A binder for this site on a MarR-family DNA-binding transcriptional regulator from Loktanella salsilacus had two kinds of surface to deal with. One was a short loop and its flanking helices, made largely of uncharged residues, and the other was a helical face rich in lysine and arginine. All structures and binding outcomes described here were computational estimates, and none has been measured.

Target sequence: MTHDLPPFDLDGFVPYLLAATAQKLSAQLAAGYQSRFGISIAEWRILVNVGYVSDASVRDIEQRVGLEKSKASRAASRLVEKGYVSKTVDLADRRLIKLALTDKGADLLRQIVPIAKDHSAALEQTLMGDHAVLQRILKQLLQAL

Starting minibinder, 64 residues: EVSYTLDEIEDIVDEGVKRGLSAREILLMFKGLTDEISKEFLYDLIKQIFGEAKAIKLFKEIFQ

Co-folded model of the target and the binder:
Amino acid sequence: MTHDLPPFDLDGFVPYLLAATAQKLSAQLAAGYQSRFGISIAEWRILVNVGYVSDASVRDIEQRVGLEKSKASRAASRLVEKGYVSKTVDLADRRLIKLALTDKGADLLRQIVPIAKDHSAALEQTLMGDHAVLQRILKQLLQAL
Amino acid sequence: EVSYTLDEIEDIVDEGVKRGLSAREILLMFKGLTDEISKEFLYDLIKQIFGEAKAIKLFKEIFQ
């Protein structure tokens, strides 16, 4: 028996489109770095935020990467163990842990960021004039959410 | 021959833990894995969740 469902345009549903597109883009980028450097998407997201977001706590980075807390924590710990990232504890507030990029982590980012830039350039060519509009709209959404 | 992304490996391990599977039961799901980068990632994950002693013992037993 088929279900009697209300009308719904899933193909035009922006939350679905964003989720599906983000997953495809992340997977395509990961194919460029994962087999070479052995880091997961979770590790990449933490690493790039540590390198490019000033004075970020573990909590700040976990929020920004949008990962389940234990998965983000494990990924950060693996990056620390591999020597890409270091942890420091705020002596004034021991609940506050900061992450910092090591020299080894910076060297890794110097190798992966060009891969990410090439992916971004390809996307820009695909979207042509719409790329700037999409970027503006996504930034607006992130600020409002 | 079995091929997983690193993120698929982590998702499978997490689901096994959620279901209450032992480290052994989870690792046996990956017995066909041959890629060394993937094996290293799996090892690190098992070590994080179940401890290093268990990870060493089970990896030697299952992947040798």

Trial 1 made Q64->N at the binder's C-terminus, which had no lasting contact with the target. Here the mutation kept predicted binding steady. Asparagine found no partner either, and the starting design remained the running best.

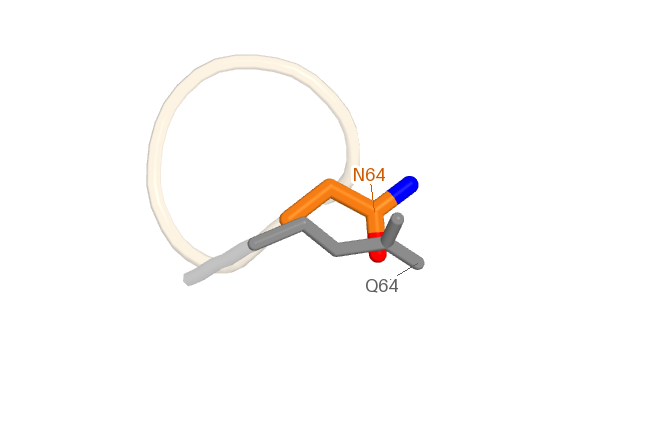
Q64->N, with the old side chain gray and the new one orange; target residues, blue in close-ups, are too distant to appear here. In every panel, a dashed line is a polar contact in that particular model; the description keeps to bonds found in a majority of the models.

Trial 2 made T5->M in a binder loop, where threonine grazed target Q34. The outcome was a predicted gain in binding, and the variant became the running best. Methionine lay against target A27, while binder D7 gained contact with target S40 and a hydrogen bond to the backbone of target A42. The longer nonpolar side chain may have helped seat the start of helix 1.

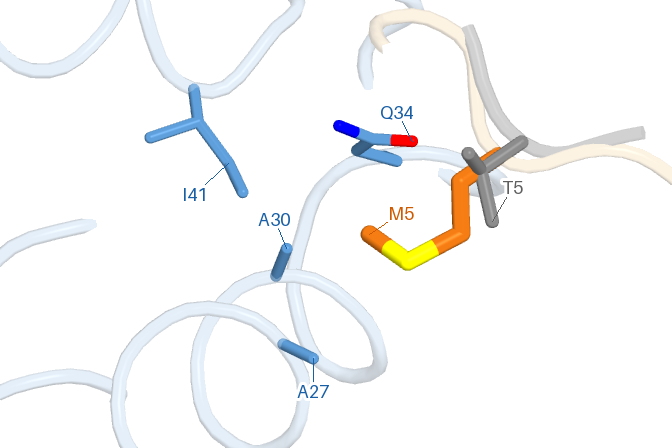
T5->M beside target A27, A30, Q34 and I41.

Trial 3 made D7->Y in helix 1. The aspartate had rested on target S40 and I41 and hydrogen-bonded to target Q34 and the backbone of I41 and A42. In silico, affinity declined sharply relative to the running best. No reliable bound arrangement emerged, perhaps because a bulky ring could not replace a small carboxylate so near the target backbone.

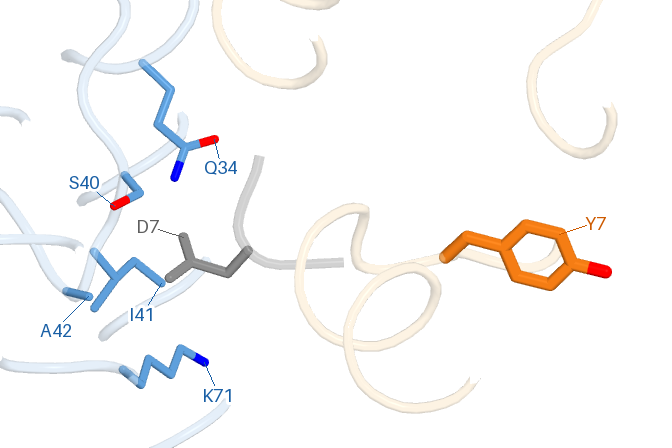
D7->Y overlaid on the earlier pose, with target Q34, S40, I41 and A42.

Trial 4 made L6->A in helix 1. Leucine had nestled against target Q34, G38, I39 and S40, with its backbone hydrogen-bonded to Q34. With this mutation, the binder was predicted to bind far less readily. Alanine reached only target S40, binder M5 and I37 changed partners, and binder D7 lost its bond to target A42. The leucine's bulk probably held this region in register.

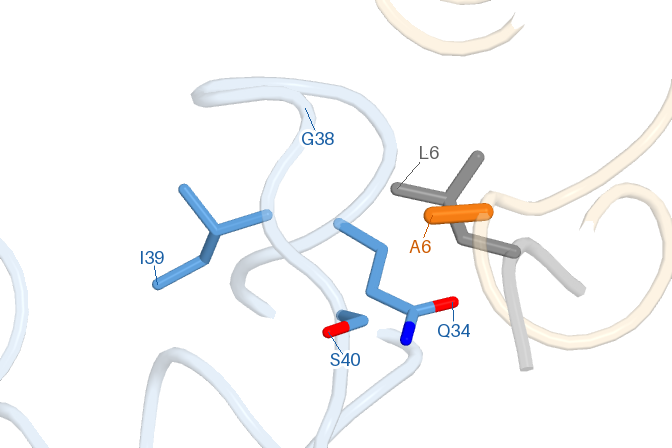
L6->A beside target Q34, G38, I39 and S40.

Trial 5 combined M5->V/D11->Y/K47->H. Methionine had touched target A27, while the aspartate in helix 1 and the lysine in helix 3 had formed salt bridges with target K71 and E81, respectively. The combination appeared strongly detrimental to modelled binding. The variant could not be placed with confidence; removing two charge pairs was a plausible cause, though no mutation was isolated.

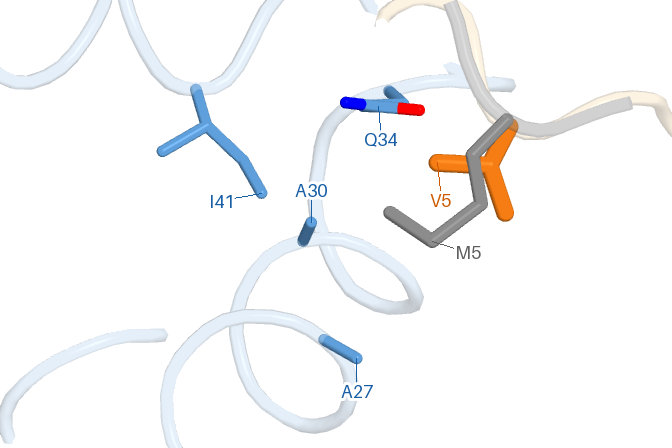
M5->V near target A27, A30, Q34 and I41.

Trial 6 combined M5->Q/I37->L/K47->N, replacing residues that met target A27, S35 and E81, respectively. Judged against the running best, the set conferred greatly diminished predicted binding. Glutamine only brushed target A27 and Q34, leucine touched target S35 and G38, and asparagine had no regular partner. The lost salt bridge and looser packing at binder position 5 may both have mattered.

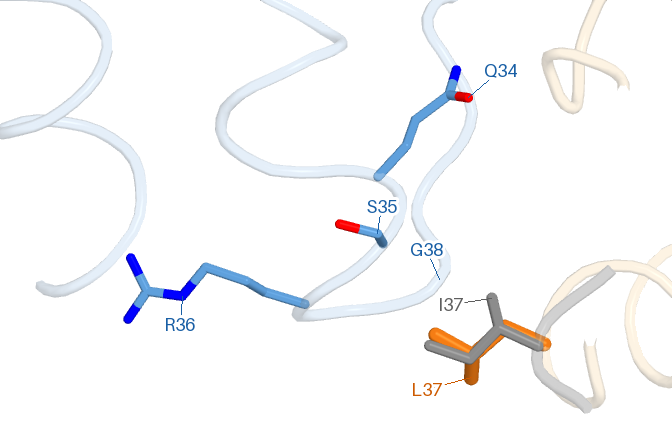
I37->L beside target Q34, S35, R36 and G38.

Trial 7 made D7->S, at the aspartate that engaged target Q34 and S40 through A42. Here the mutation lowered predicted binding steeply. Serine held no lasting contact, and binder L6 slipped off target G38 and I39. Being small and polar was apparently not enough without the carboxylate's reach and charge.

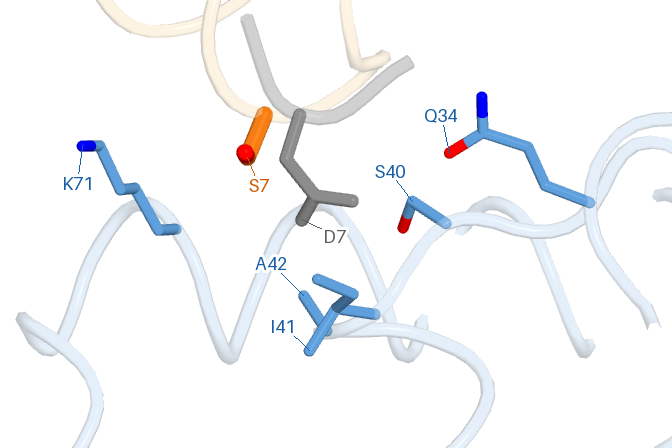
D7->S near target Q34, S40, I41 and A42.

Trial 8 combined D14->I/K47->M/Q48->F. The aspartate had paired with target R74 and the lysine with target E81. The glutamine, in helix 3, had lain along target R74 and R78, hydrogen-bonding to R78 and to the backbone of R74. The computed outcome was a large loss of binding. No dependable complex was found, plausibly because three nonpolar replacements left charged target groups without partners.

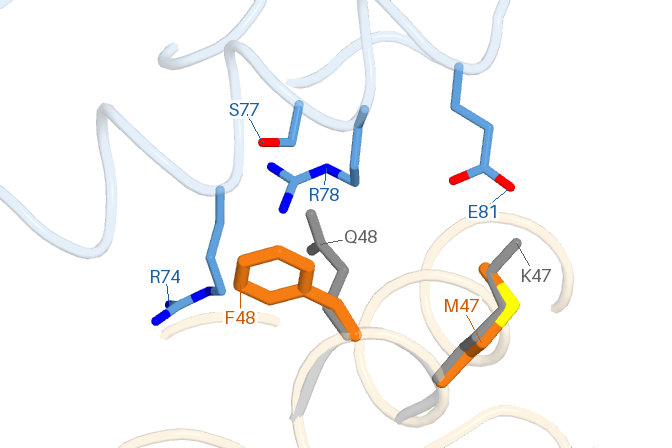
Q48->F and K47->M overlaid on the earlier pose, with target R74, S77, R78 and E81.

Trial 9 combined D14->T/T34->S/I37->V. The aspartate had bridged to target R74, the loop threonine had no regular partner, and the isoleucine in helix 3 had touched target S35. In silico, affinity improved over the running best, and all three mutations were carried forward. Binder T14 only skimmed target R74, binder S34 stayed free, and valine kept the contact with target S35. Binder D7 gained a salt bridge to target K71, which may have offset the one given up, but no single mutation could be credited.

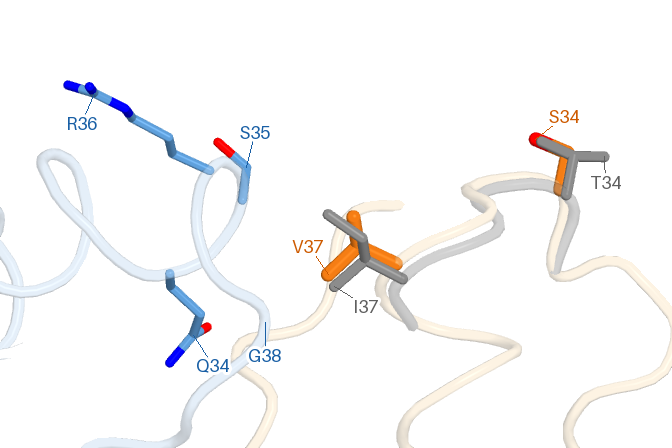
I37->V and T34->S, with target Q34, S35, R36 and G38.

Trial 10 made V37->F, where valine leaned on target S35. The binder was now expected to bind far less readily. Its placement became uncertain, suggesting that a position that had accommodated isoleucine and valine lacked room for a ring.

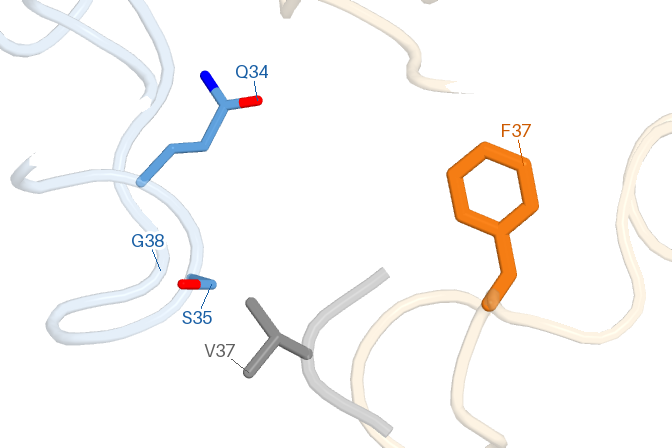
V37->F overlaid on the earlier pose, with target Q34, S35 and G38.

Trial 11 combined L6->K/F41->R/K47->R. Leucine had covered target Q34 and the G38 to S40 loop, the phenylalanine in helix 3 had spanned target S40 and R78, and lysine had paired with target E81. The set appeared severely detrimental to predicted binding. No convincing pose resulted, probably because two hydrophobic contacts became positive charges near an already basic surface.

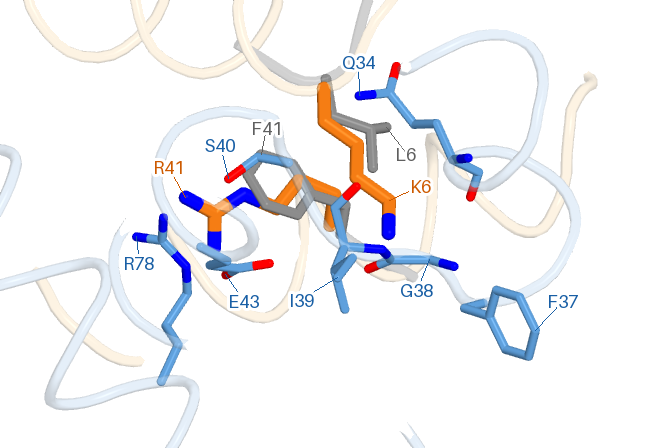
L6->K and F41->R overlaid on the earlier pose, with target Q34, G38, I39, S40 and R78.

Trial 12 combined L6->E/E10->Y/D44->T. Leucine had sat on the target loop, the glutamate in helix 1 had touched target K71 and bridged to R74 and R78, and the aspartate in helix 3 had paired with target K82. Judged against the running best, these conferred much weaker modelled binding. The complex was left unresolved. Burying a charge at binder position 6 or removing the salt bridges could each have been responsible.

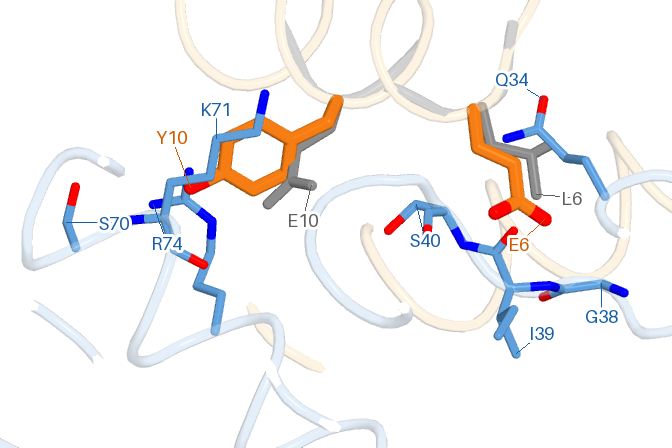
L6->E and E10->Y overlaid on the earlier pose, with target Q34, S40, K71 and R74.

Trial 13 made D7->E. By then the aspartate touched target S40 and I41, bonded to the backbone of I41 and A42, and paired with target K71. Here the mutation lowered computed binding sharply. No trustworthy pose was found even though the charge was kept. Together with the tyrosine and serine results, this suggested a need for a carboxylate at just aspartate's length.

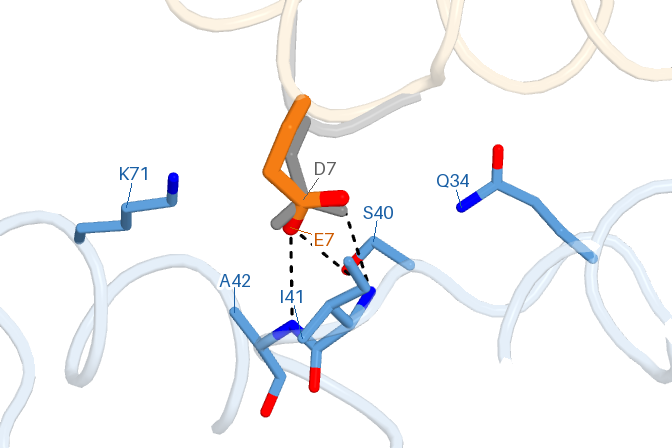
D7->E near target S40, I41, A42 and K71.

Trial 14 combined M5->V/E10->S/F41->H. Methionine now rested on target I41, glutamate engaged target K71, R74 and R78, and phenylalanine lay against target S40 and R78. The outcome was a large predicted loss of binding. The binder had no well-defined position, possibly because two partners of target R78 changed at once.

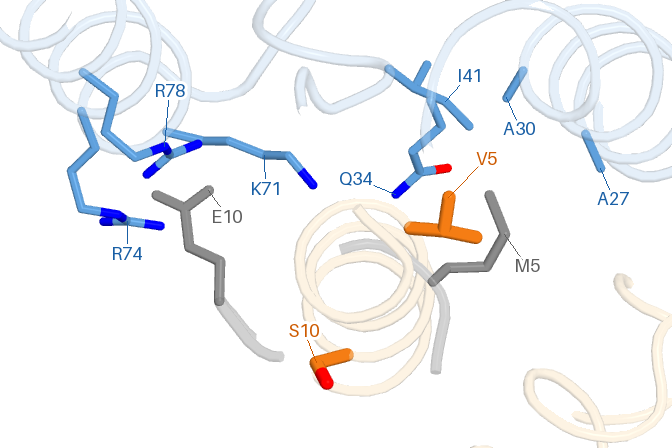
M5->V and E10->S, with target A27, I41, K71, R74 and R78.

Trial 15 made L45->V in helix 3, where leucine lightly brushed target R74 and R78. In silico, affinity improved over the running best, and the mutation was kept. Valine only grazed target R78, so the contacts did not explain the gain.

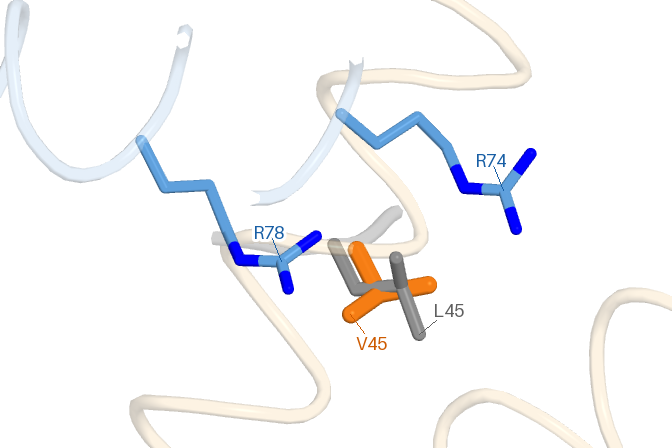
L45->V beside target R74 and R78.

Trial 16 made K47->R, at the lysine paired with target E81. Carrying this mutation, the binder was predicted to bind about as before. Arginine preserved the salt bridge, suggesting that either positive side chain could serve. The running best kept its lysine.

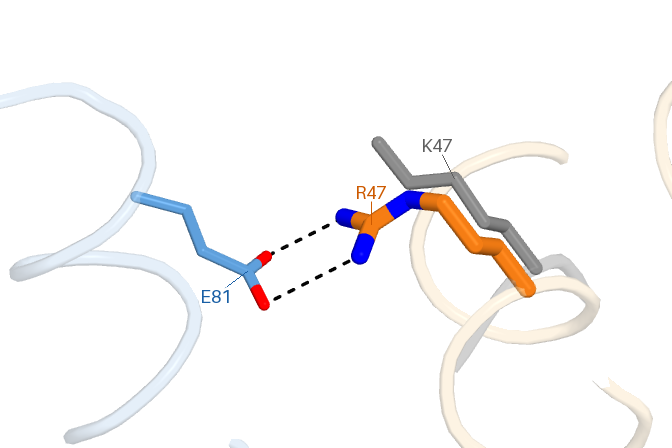
K47->R beside target E81.

Trial 17 combined M5->S/T14->N/Q48->E. Methionine now made only glancing contact with target A27, A30, Q34 and I41, as threonine did with target R74, while glutamine hydrogen-bonded to target R78 and the R74 backbone. The combination appeared highly detrimental to computed binding. No reliable pose remained. Glutamate cannot donate a hydrogen bond to a backbone carbonyl as glutamine can, which may have mattered, although the other mutations could have contributed.

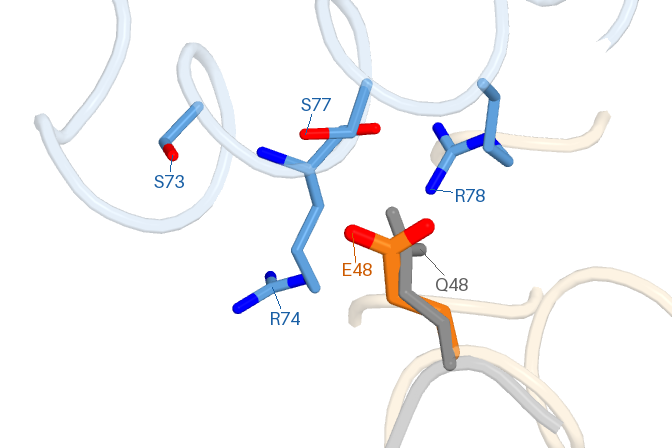
Q48->E overlaid on the earlier pose, with target S73, R74, S77 and R78.

Trial 18 made F41->G, at the ring lying against target S40 and R78. Judged against the running best, it conferred greatly diminished predicted binding. Glycine made no lasting contact, binder E10 came away from target K71, and binder V37 left target S35. The ring probably braced both halves of the interface, and glycine may also have loosened helix 3.

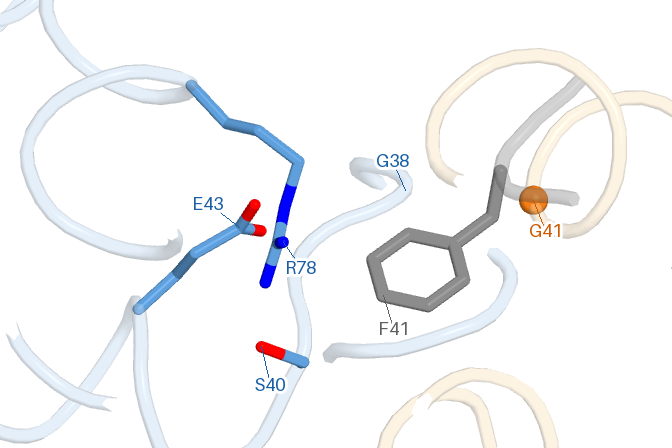
F41->G near target G38, S40, E43 and R78.

The best design overall came from trial 15 and carried T5->M/D14->T/T34->S/I37->V/L45->V. Its interface was modelled with confidence, and its predicted binding was far better than that of the starting design.

Final sequence: EVSYMLDEIEDIVTEGVKRGLSAREILLMFKGLSDEVSKEFLYDVIKQIFGEAKAIKLFKEIFQ

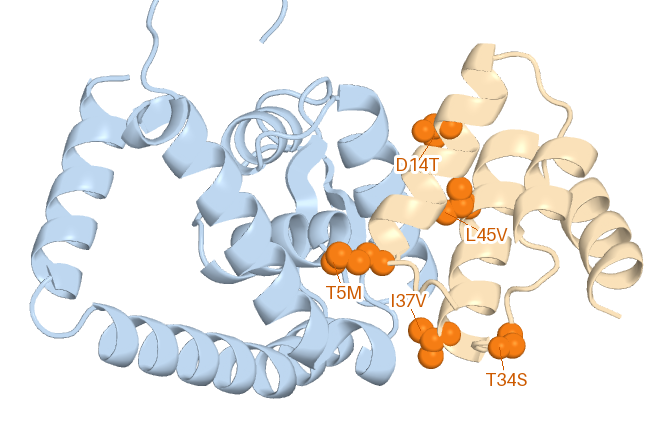
The final complex, with the target pale blue, the binder pale orange and the side chains that differ from the start as orange spheres.

The predictions favored a binder that met this site with helices 1 and 3. Around the target loop, they called for leucine at binder position 6, aspartate at 7 to hydrogen-bond to the target backbone, and phenylalanine at 41 to span target S40 and R78. Methionine suited binder position 5, and compact valines suited 37 and 45.

On the charged face, the favored design paired binder E10 with target R74 and R78, binder D11 with target K71, and a positive residue at binder position 47 with target E81. Binder Q48 supplied hydrogen bonds, and binder I49 lay against target R74. Support for these was less direct, since E10, D11 and Q48 changed only in combinations and I49 never changed. The salt bridge from binder position 14 appeared dispensable. The predictions argued against shrinking binder positions 6 or 41, replacing D7 even with glutamate, putting a ring at 37, or removing several charged and polar contacts at once.